How can a small protein hold on to an exposed β-strand? The site on archaeal DNA-directed RNA polymerase subunit Rpo11 presented backbone groups available for hydrogen bonding, a shallow nonpolar patch and a rim of charged side chains. A binder had to replace the water around these groups with partners of suitable shape and chemistry.

Target sequence: MDIHIIEEKKNKIVFELKGEGHTLSNAVRKELSNDEHVKGAAYTIEHPLIEVPRFIVETDGAEPRKVLAAAAKRVAKDAEKIKSEAKELK

Starting minibinder, 67 residues: SRVWYFLDPLGDLEVDLDGAEARFEARDPRLPRRSMRESLRAFLRLAGDHLSPRERRIFRRLARALQ

Here is the predicted structure of the unmutated complex.
């Protein structure tokens, strides 16, 4: 996951997920929706062939970078758990 | 064609700029219908500075149509 910060303010961060499609964008969106410090989040994809999702996240006073890092960590943790559980299935 | 997704505490908002359509899935099904209008306004407050003048006009038109 390659995160490019476009804009950062006290309670707002704008970033792009380079090289990622809808699957990872949906995972990040889900984790942001579950974060109690996120007042709102928006994202858009300009063109299917370019597929550089851009996110805008507003927080309630929490540091936007820390909120983003926590969401990314949870996405990585969920992916690791799914991979581990799939290995144990026959 | 650009689609915007907005994650609001009230629900998930999807706006298709090509069709000028909005779709809202409430996080709590007991929320009132006016939640979409409130969600569109919250989206514009959050993302308005990152929209083109054309995009902003489309979103405002959608918000008025949902009154």
């Amino acid at each position: 996951m390659d995160i490019h910060i476009i804009e950062e303010k006290k309670n707002k961060i704008v970033f792009e997920l380079k090289g990622e499609g809808h699957t990872l964008s949906n995972a990040v969106r889900k984790e942001l929706s579950n974060d109690e410090h996120v007042k709102g989040a928006a994202y858009t994809i300009e063109h299917p062939l370019i597929e550089v999702p851009r996110f805008i996240v507003e927080t309630d006073g929490a540091e936007p970078r820390k909120v983003l890092a926590a969401a990314a960590k949870r996405v990585a943790k969920d992916a690791e758990k799914i991979k581990s559980e799939a290995k144990e299935l026959k | 064609s650009r689609v915007w997704y907005f994650l609001d505490p009230l629900g998930d908002l999807e706006v298709d700029l090509d069709g000028a359509e909005a779709r809202f899935e409430a996080r709590d099904p007991r929320l009132p219908r006016r939640s979409m209008r409130e969600s569109l306004r919250a989206f514009l407050r959050l993302a308005g500075d990152h929209l083109s003048p054309r995009e902003r006009r489309i979103f405002r038109r959608l918000a008025r149509a949902l009154q």

Nothing here was measured in an experiment; all structures and binding effects were computational predictions.

In the starting model, the binder's first strand paired with the target strand, with backbone hydrogen bonds from binder Y5 and L7 to target Y43 and A41. Binder W4 and F6 lay over the surface around target A42, and binder R2 formed a salt bridge with target E46. From the binder's first helix, L46 and H50 rested against target I56. Each variant was built on the incumbent, the best design up to that point, and compared with it.

## Variant 1: R2→H/L46→Y

Predicted affinity decreased sharply with R2→H/L46→Y. In the incumbent, loop residue R2 had paired with target E46, while L46 fitted against target A41, I56 and E58. The variant could not be placed reliably on the target, so its contacts were unknown. A shorter, mostly neutral histidine might have lost the salt bridge, and tyrosine might have crowded the leucine's site, but the effects could not be separated.

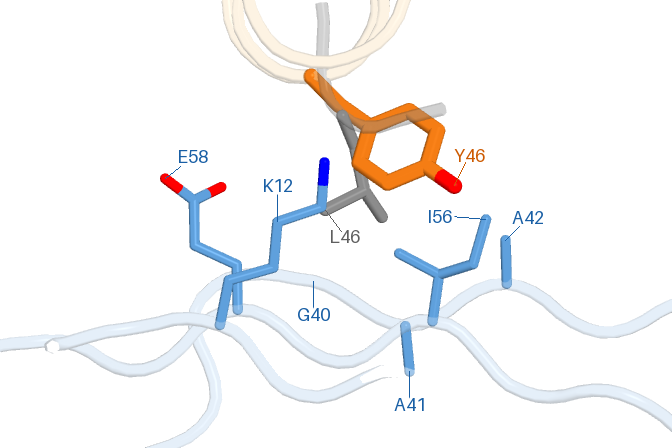
L46→Y, with the variant laid onto the earlier pose near target K12, A41, I56 and E58; close-ups show the old side chain in gray, the new one in orange and target residues in blue. In every panel, a dashed line is a polar contact in that particular model; the text goes by what most predictions agree on, which may be fewer bonds.

## Variant 2: D8→N

D8→N ranked far better and became the incumbent. At this position in the first strand, aspartate had made no lasting target contact, and asparagine only grazed target K39 and G40. Binder L46 also shifted its packing from target A41 to K12. These small changes did not explain so large a gain. Removing a negative charge beside the interface may have lowered the cost of shedding water there.

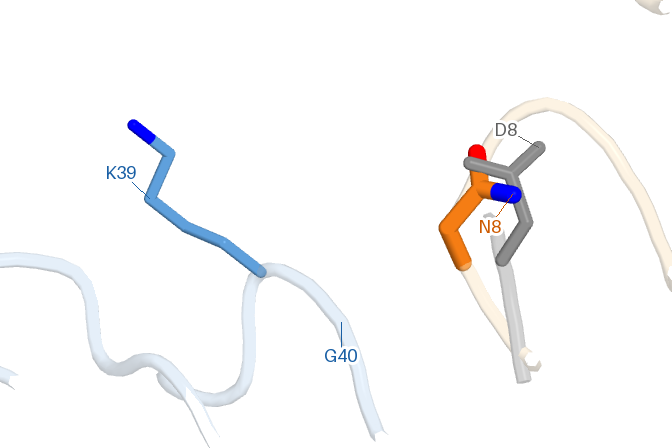
D8→N beside target K39 and G40.

## Variant 3: S1→H

With S1→H, the design was expected to be a weaker binder, and serine was retained. The N-terminal serine had no stable contact with the target, whereas histidine brushed target I45. Such a marginal contact gave no clear reason for the loss, but it showed that reaching the target did not guarantee a benefit.

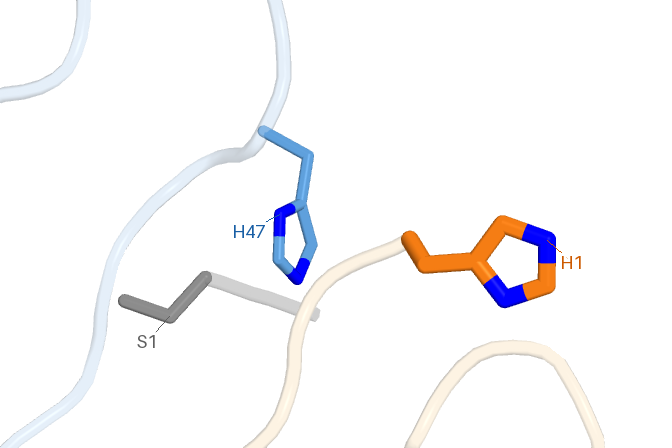
S1→H near target H47, with the old binder laid onto the new pose.

## Variant 4: V3→N

V3→N left predicted affinity essentially unchanged and was not carried forward. Valine and asparagine each made a backbone hydrogen bond from the first strand to target T44. Because the main chain supplied this interaction, the position could plausibly accept either a nonpolar or a polar side chain.

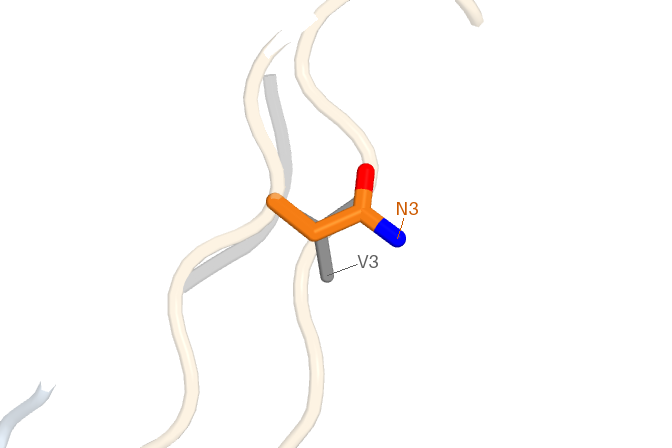
V3→N, with no target residue close enough to be drawn.

## Variant 5: F6→E/L46→G

The pair F6→E/L46→G ranked far worse, and no dependable model of the complex emerged. Binder F6 had covered target G40, A41 and A42, and binder L46 had leaned on target K12, I56 and E58. Glycine and alanine leave a flat surface that suits an aromatic ring but offers little to a carboxylate. Glycine at binder position 46 also removed a packing side chain and may have loosened the helix. Either mutation, or both, could have caused the loss.

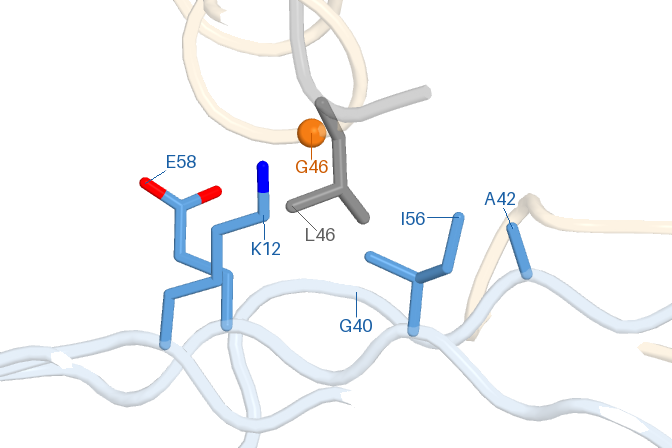
L46→G, with the variant laid onto the earlier pose near target K12, G40, A42, I56 and E58.

## Variant 6: L7→Y

L7→Y ranked about level with the incumbent, so leucine stayed. Like leucine, tyrosine lay against target R29 and kept the backbone pairing with target A41. The larger ring and its hydroxyl found no additional partner, consistent with the neutral result.

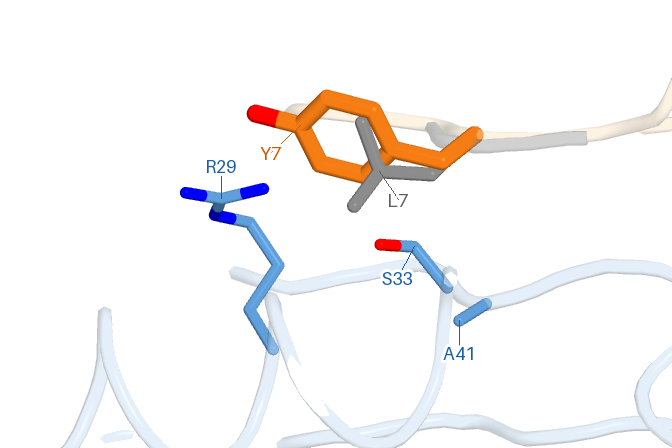
L7→Y among target R29, S33 and A41.

## Variant 7: V3→T/L7→S

Predicted affinity increased with V3→T/L7→S, and both mutations joined N8 in the incumbent. Binder T3 preserved the backbone hydrogen bond to target T44. Binder S7 remained paired with target A41, but hydrogen-bonded to target R29 where leucine had simply rested against it.

The surroundings changed too. Binder D12, on the second strand, formed salt bridges with target R29 and K30, and binder Y5 gained packing against target H22, while binder L46 lost its packing against target K12. A small polar residue may have let the target arginine settle differently, although this comparison alone could not divide the credit between the mutations.

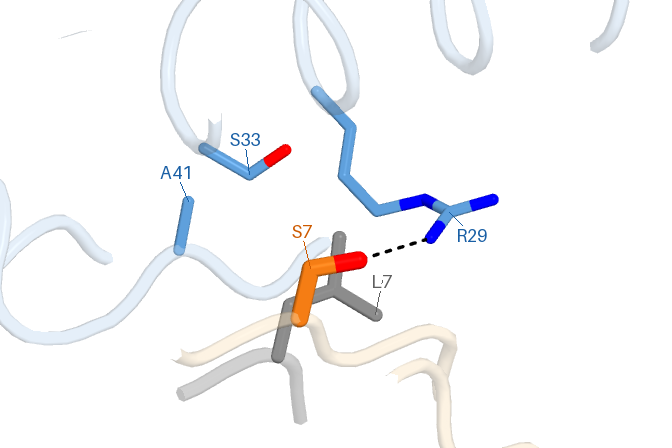
L7→S among target R29, S33 and A41.

## Variant 8: D12→G

D12→G made no appreciable difference to predicted affinity and was not adopted. Glycine gave up the salt bridges to target R29 and K30, while binder L46 regained contact with target A41. Exposed ion pairs often contribute little overall, because their charges are already well solvated when apart. That may have applied here, or the added packing may have offset the loss.

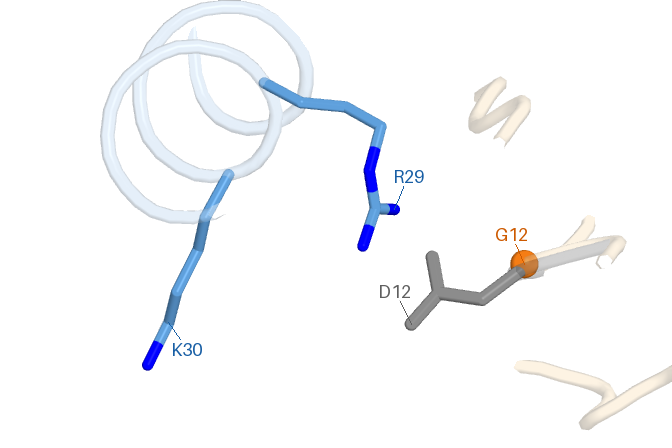
D12→G opposite target R29 and K30.

## Variant 9: R27→S

The ranking held steady with R27→S, leaving the incumbent in place. This binder loop arginine had only skimmed target S33 and N34, and serine made no persistent contact. The long side chain apparently added little at the edge of the site.

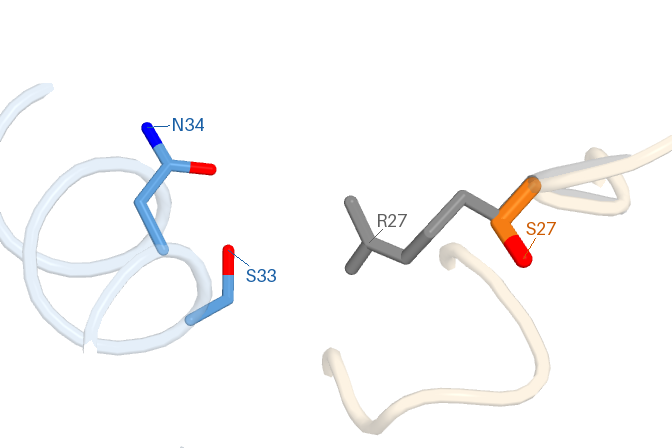
R27→S near target S33 and N34.

## Variant 10: P9→R

P9→R was expected to bind about as well as the incumbent and was set aside. Proline, in the loop after the first strand, had lightly touched target K39; arginine found no steady partner. Elsewhere, binder D12 gained packing against target K30, and binder R27 hydrogen-bonded to target S33. These extra peripheral contacts brought no evident advantage.

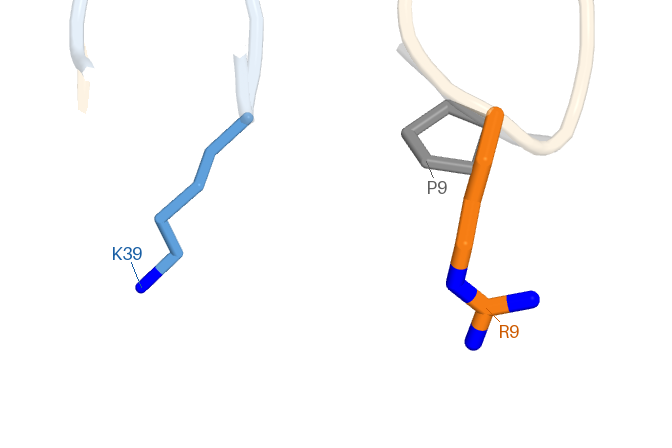
P9→R beside target K39.

## Variant 11: S7→V

S7→V decreased predicted affinity, so serine remained. Valine kept the backbone pairing and nestled against target S33 and A41, but it had no hydroxyl to bond with target R29. The salt bridges from binder D12 to target R29 and K30 also disappeared. Since D12→G had shed those bridges without penalty, the missing serine hydrogen bond was the likelier cause. This single mutation supported a role for S7 in the gain from variant 7.

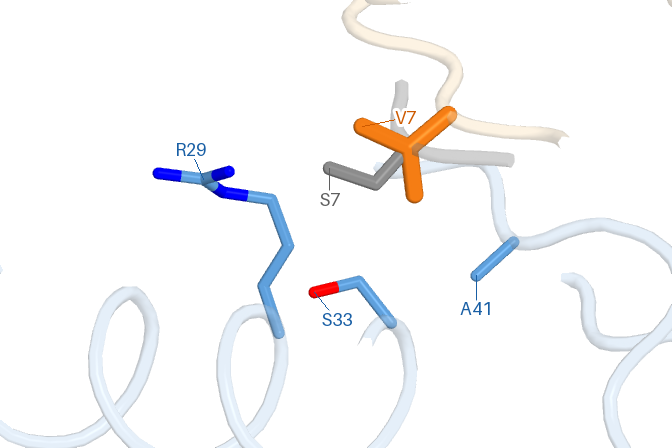
S7→V among target R29, S33 and A41.

## Variant 12: L40→A

L40→A ranked much the same and was not kept. Neither residue at this position in the binder's first helix made a stable target contact. Binder L46 picked up packing against target A41, but that adjustment came with no predicted benefit.

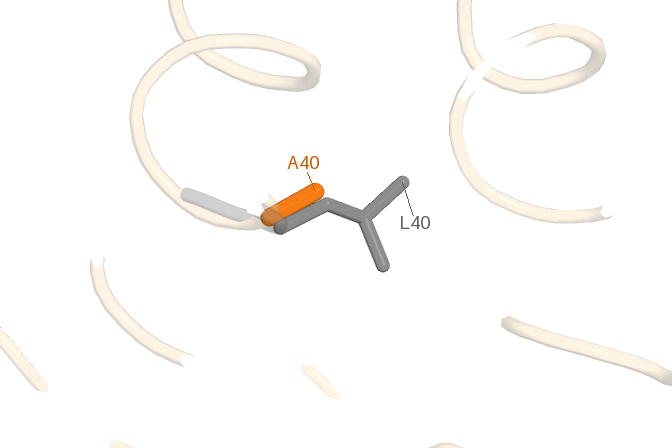
L40→A, with no target residue near enough to appear.

## Variant 13: D12→E

Predicted affinity scarcely moved with D12→E, and the incumbent stood. The longer glutamate kept the salt bridge to target R29 but not that to K30. Aspartate, glutamate and glycine had now ranked alike, suggesting that negative charge at binder position 12 was worth little in itself.

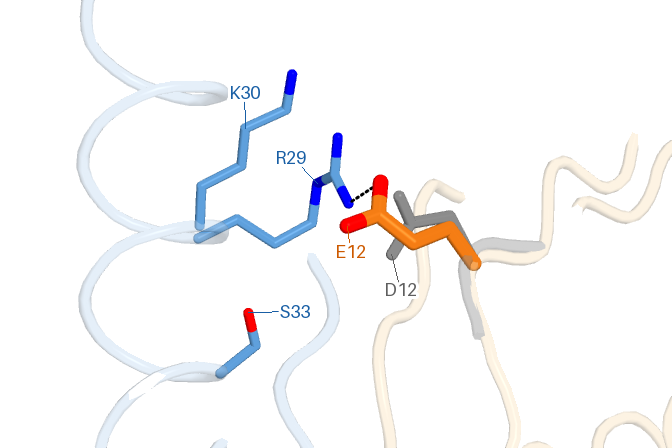
D12→E near target R29, K30 and S33.

## Variant 14: V15→I

V15→I ranked neither better nor worse, and valine was retained. This second-strand position lacked a steady target contact before and after. Isoleucine added a carbon while preserving the β-branched shape that suits strands, so it probably changed little that the target could encounter.

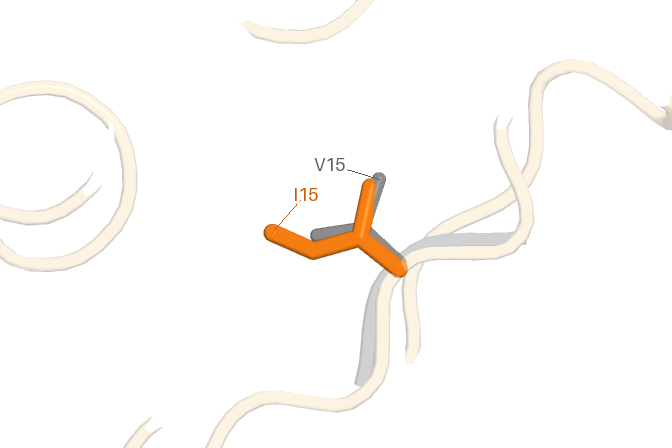
V15→I, with no target residue within drawing range.

## Variant 15: L46→K

The L46→K variant was expected to be a weaker binder and was dropped. Lysine maintained the backbone hydrogen bond to target K12 and lay along target K12 and E58, but lost leucine's contact with target I56. It formed no salt bridge with the nearby glutamate. Exchanging nonpolar packing for a charge beside a target lysine probably cost more than was recovered by a new hydrogen bond from binder H50 to target E7.

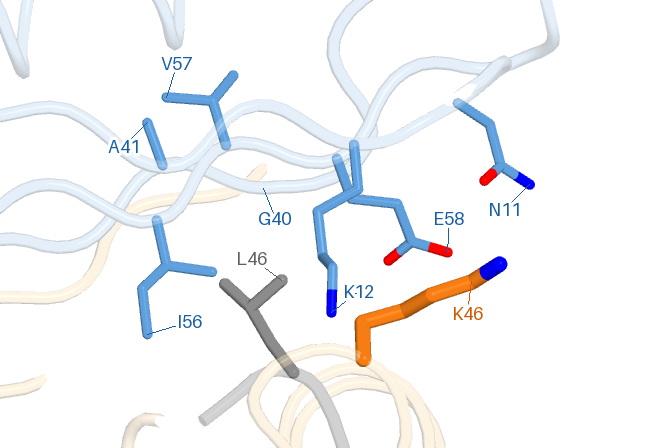
L46→K with surrounding target residues, including K12, I56 and E58.

## Variant 16: L46→F

L46→F ranked worse, leaving leucine in place. Phenylalanine retained the contacts with target K12, I56 and E58 and extended to target G40 and V57. Meanwhile, binder R2 lost its packing and salt bridge with target E46. The bulkier ring may have nudged the binder out of its preferred seating, so that a broader local contact came at a price elsewhere.

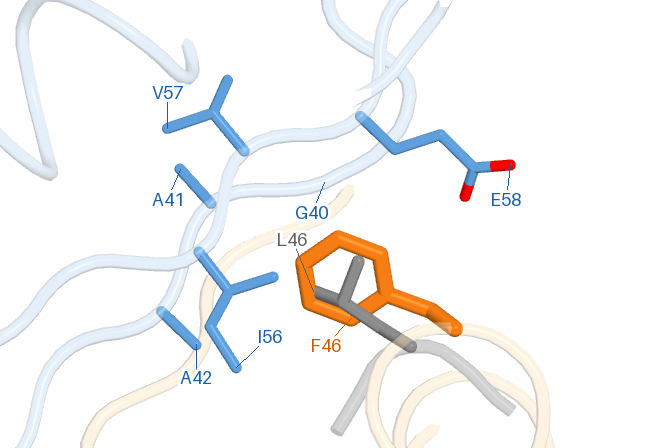
L46→F with surrounding target residues, including G40, I56, V57 and E58.

## Variant 17: S7→V/D12→F

Predicted affinity decreased with S7→V/D12→F, and neither mutation was kept. Binder V7 sat against target R29, S33 and A41, without serine's hydrogen bond to the arginine. Binder F12 replaced the salt bridges with packing against target R29, a contact that binder Y5 lost. Because S7→V had already ranked worse alone, the result did not establish whether a ring at position 12 helped or hurt.

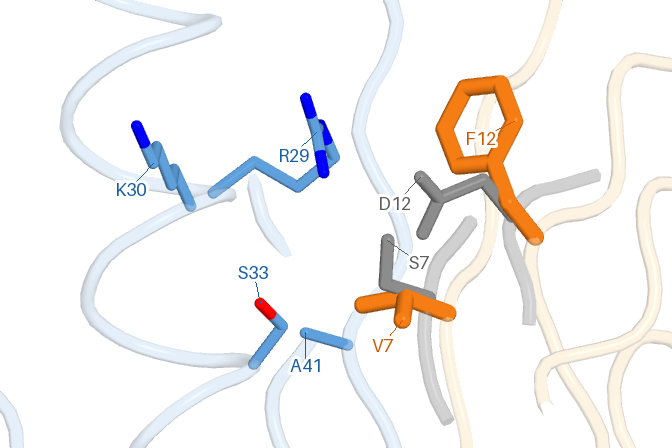
S7→V/D12→F near target R29, K30, S33 and A41.

## Variant 18: D12→Y

D12→Y was expected to be a stronger binder and became the incumbent. Tyrosine gave up the salt bridges to target R29 and K30 and lay against R29 instead, while binder Y5 again lost contact with that arginine. Aromatic rings can interact favorably with arginine's flat, positively charged end, which may explain why tyrosine outranked the acids and glycine. The phenylalanine variant had also carried V7, so no advantage could be assigned specifically to the tyrosine hydroxyl.

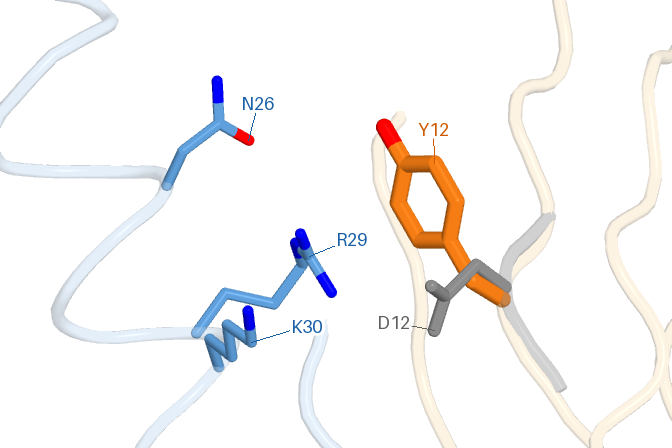
D12→Y near target N26, R29 and K30.

## The final design

The best design overall was variant 18, which carried V3→T/L7→S/D8→N/D12→Y. It ranked far better than the start, and its interface was modelled with confidence.

Final sequence: SRTWYFSNPLGYLEVDLDGAEARFEARDPRLPRRSMRESLRAFLRLAGDHLSPRERRIFRRLARALQ

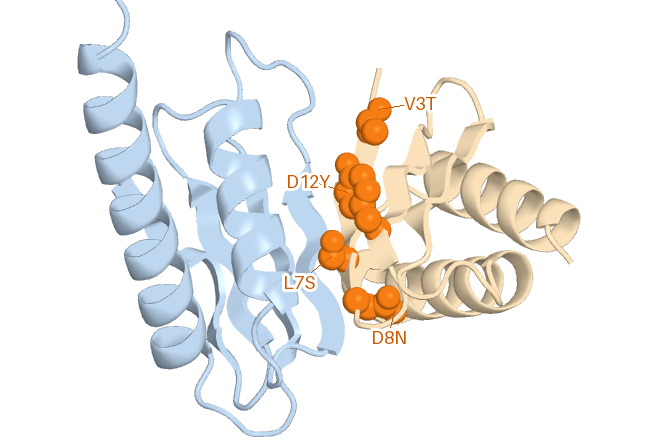
The whole final complex, with the target in pale blue, the binder in pale orange and side chains that differ from the start as orange spheres.

## What the predictions favored

The favored binder paired its first strand with target A41 to T44 through the backbones of T3, Y5 and S7. Binder W4 and F6 supplied aromatic cover around target A42, binder H50 met target V14 and I56, and binder R2 supplied a positive partner for target E46. The case for these side chains rested mainly on modelled contacts, since W4, F6, H50 and R2 were never mutated alone.

The clearest preferences in the binder were for neutral asparagine over aspartate at position 8, a small hydrogen-bonding serine at 7 and tyrosine at 12, the latter pair engaging target R29. Position 46 favored leucine, a medium-sized aliphatic side chain, against target I56. The substitutions tried at binder positions 9, 15, 27 and 40 made little difference, and position 3 tolerated polar residues.

The predictions argued against lysine or phenylalanine at binder position 46, valine in place of S7, and histidine at position 1. The largest predicted losses came when binder L46 was replaced together with another interface residue, R2 or F6.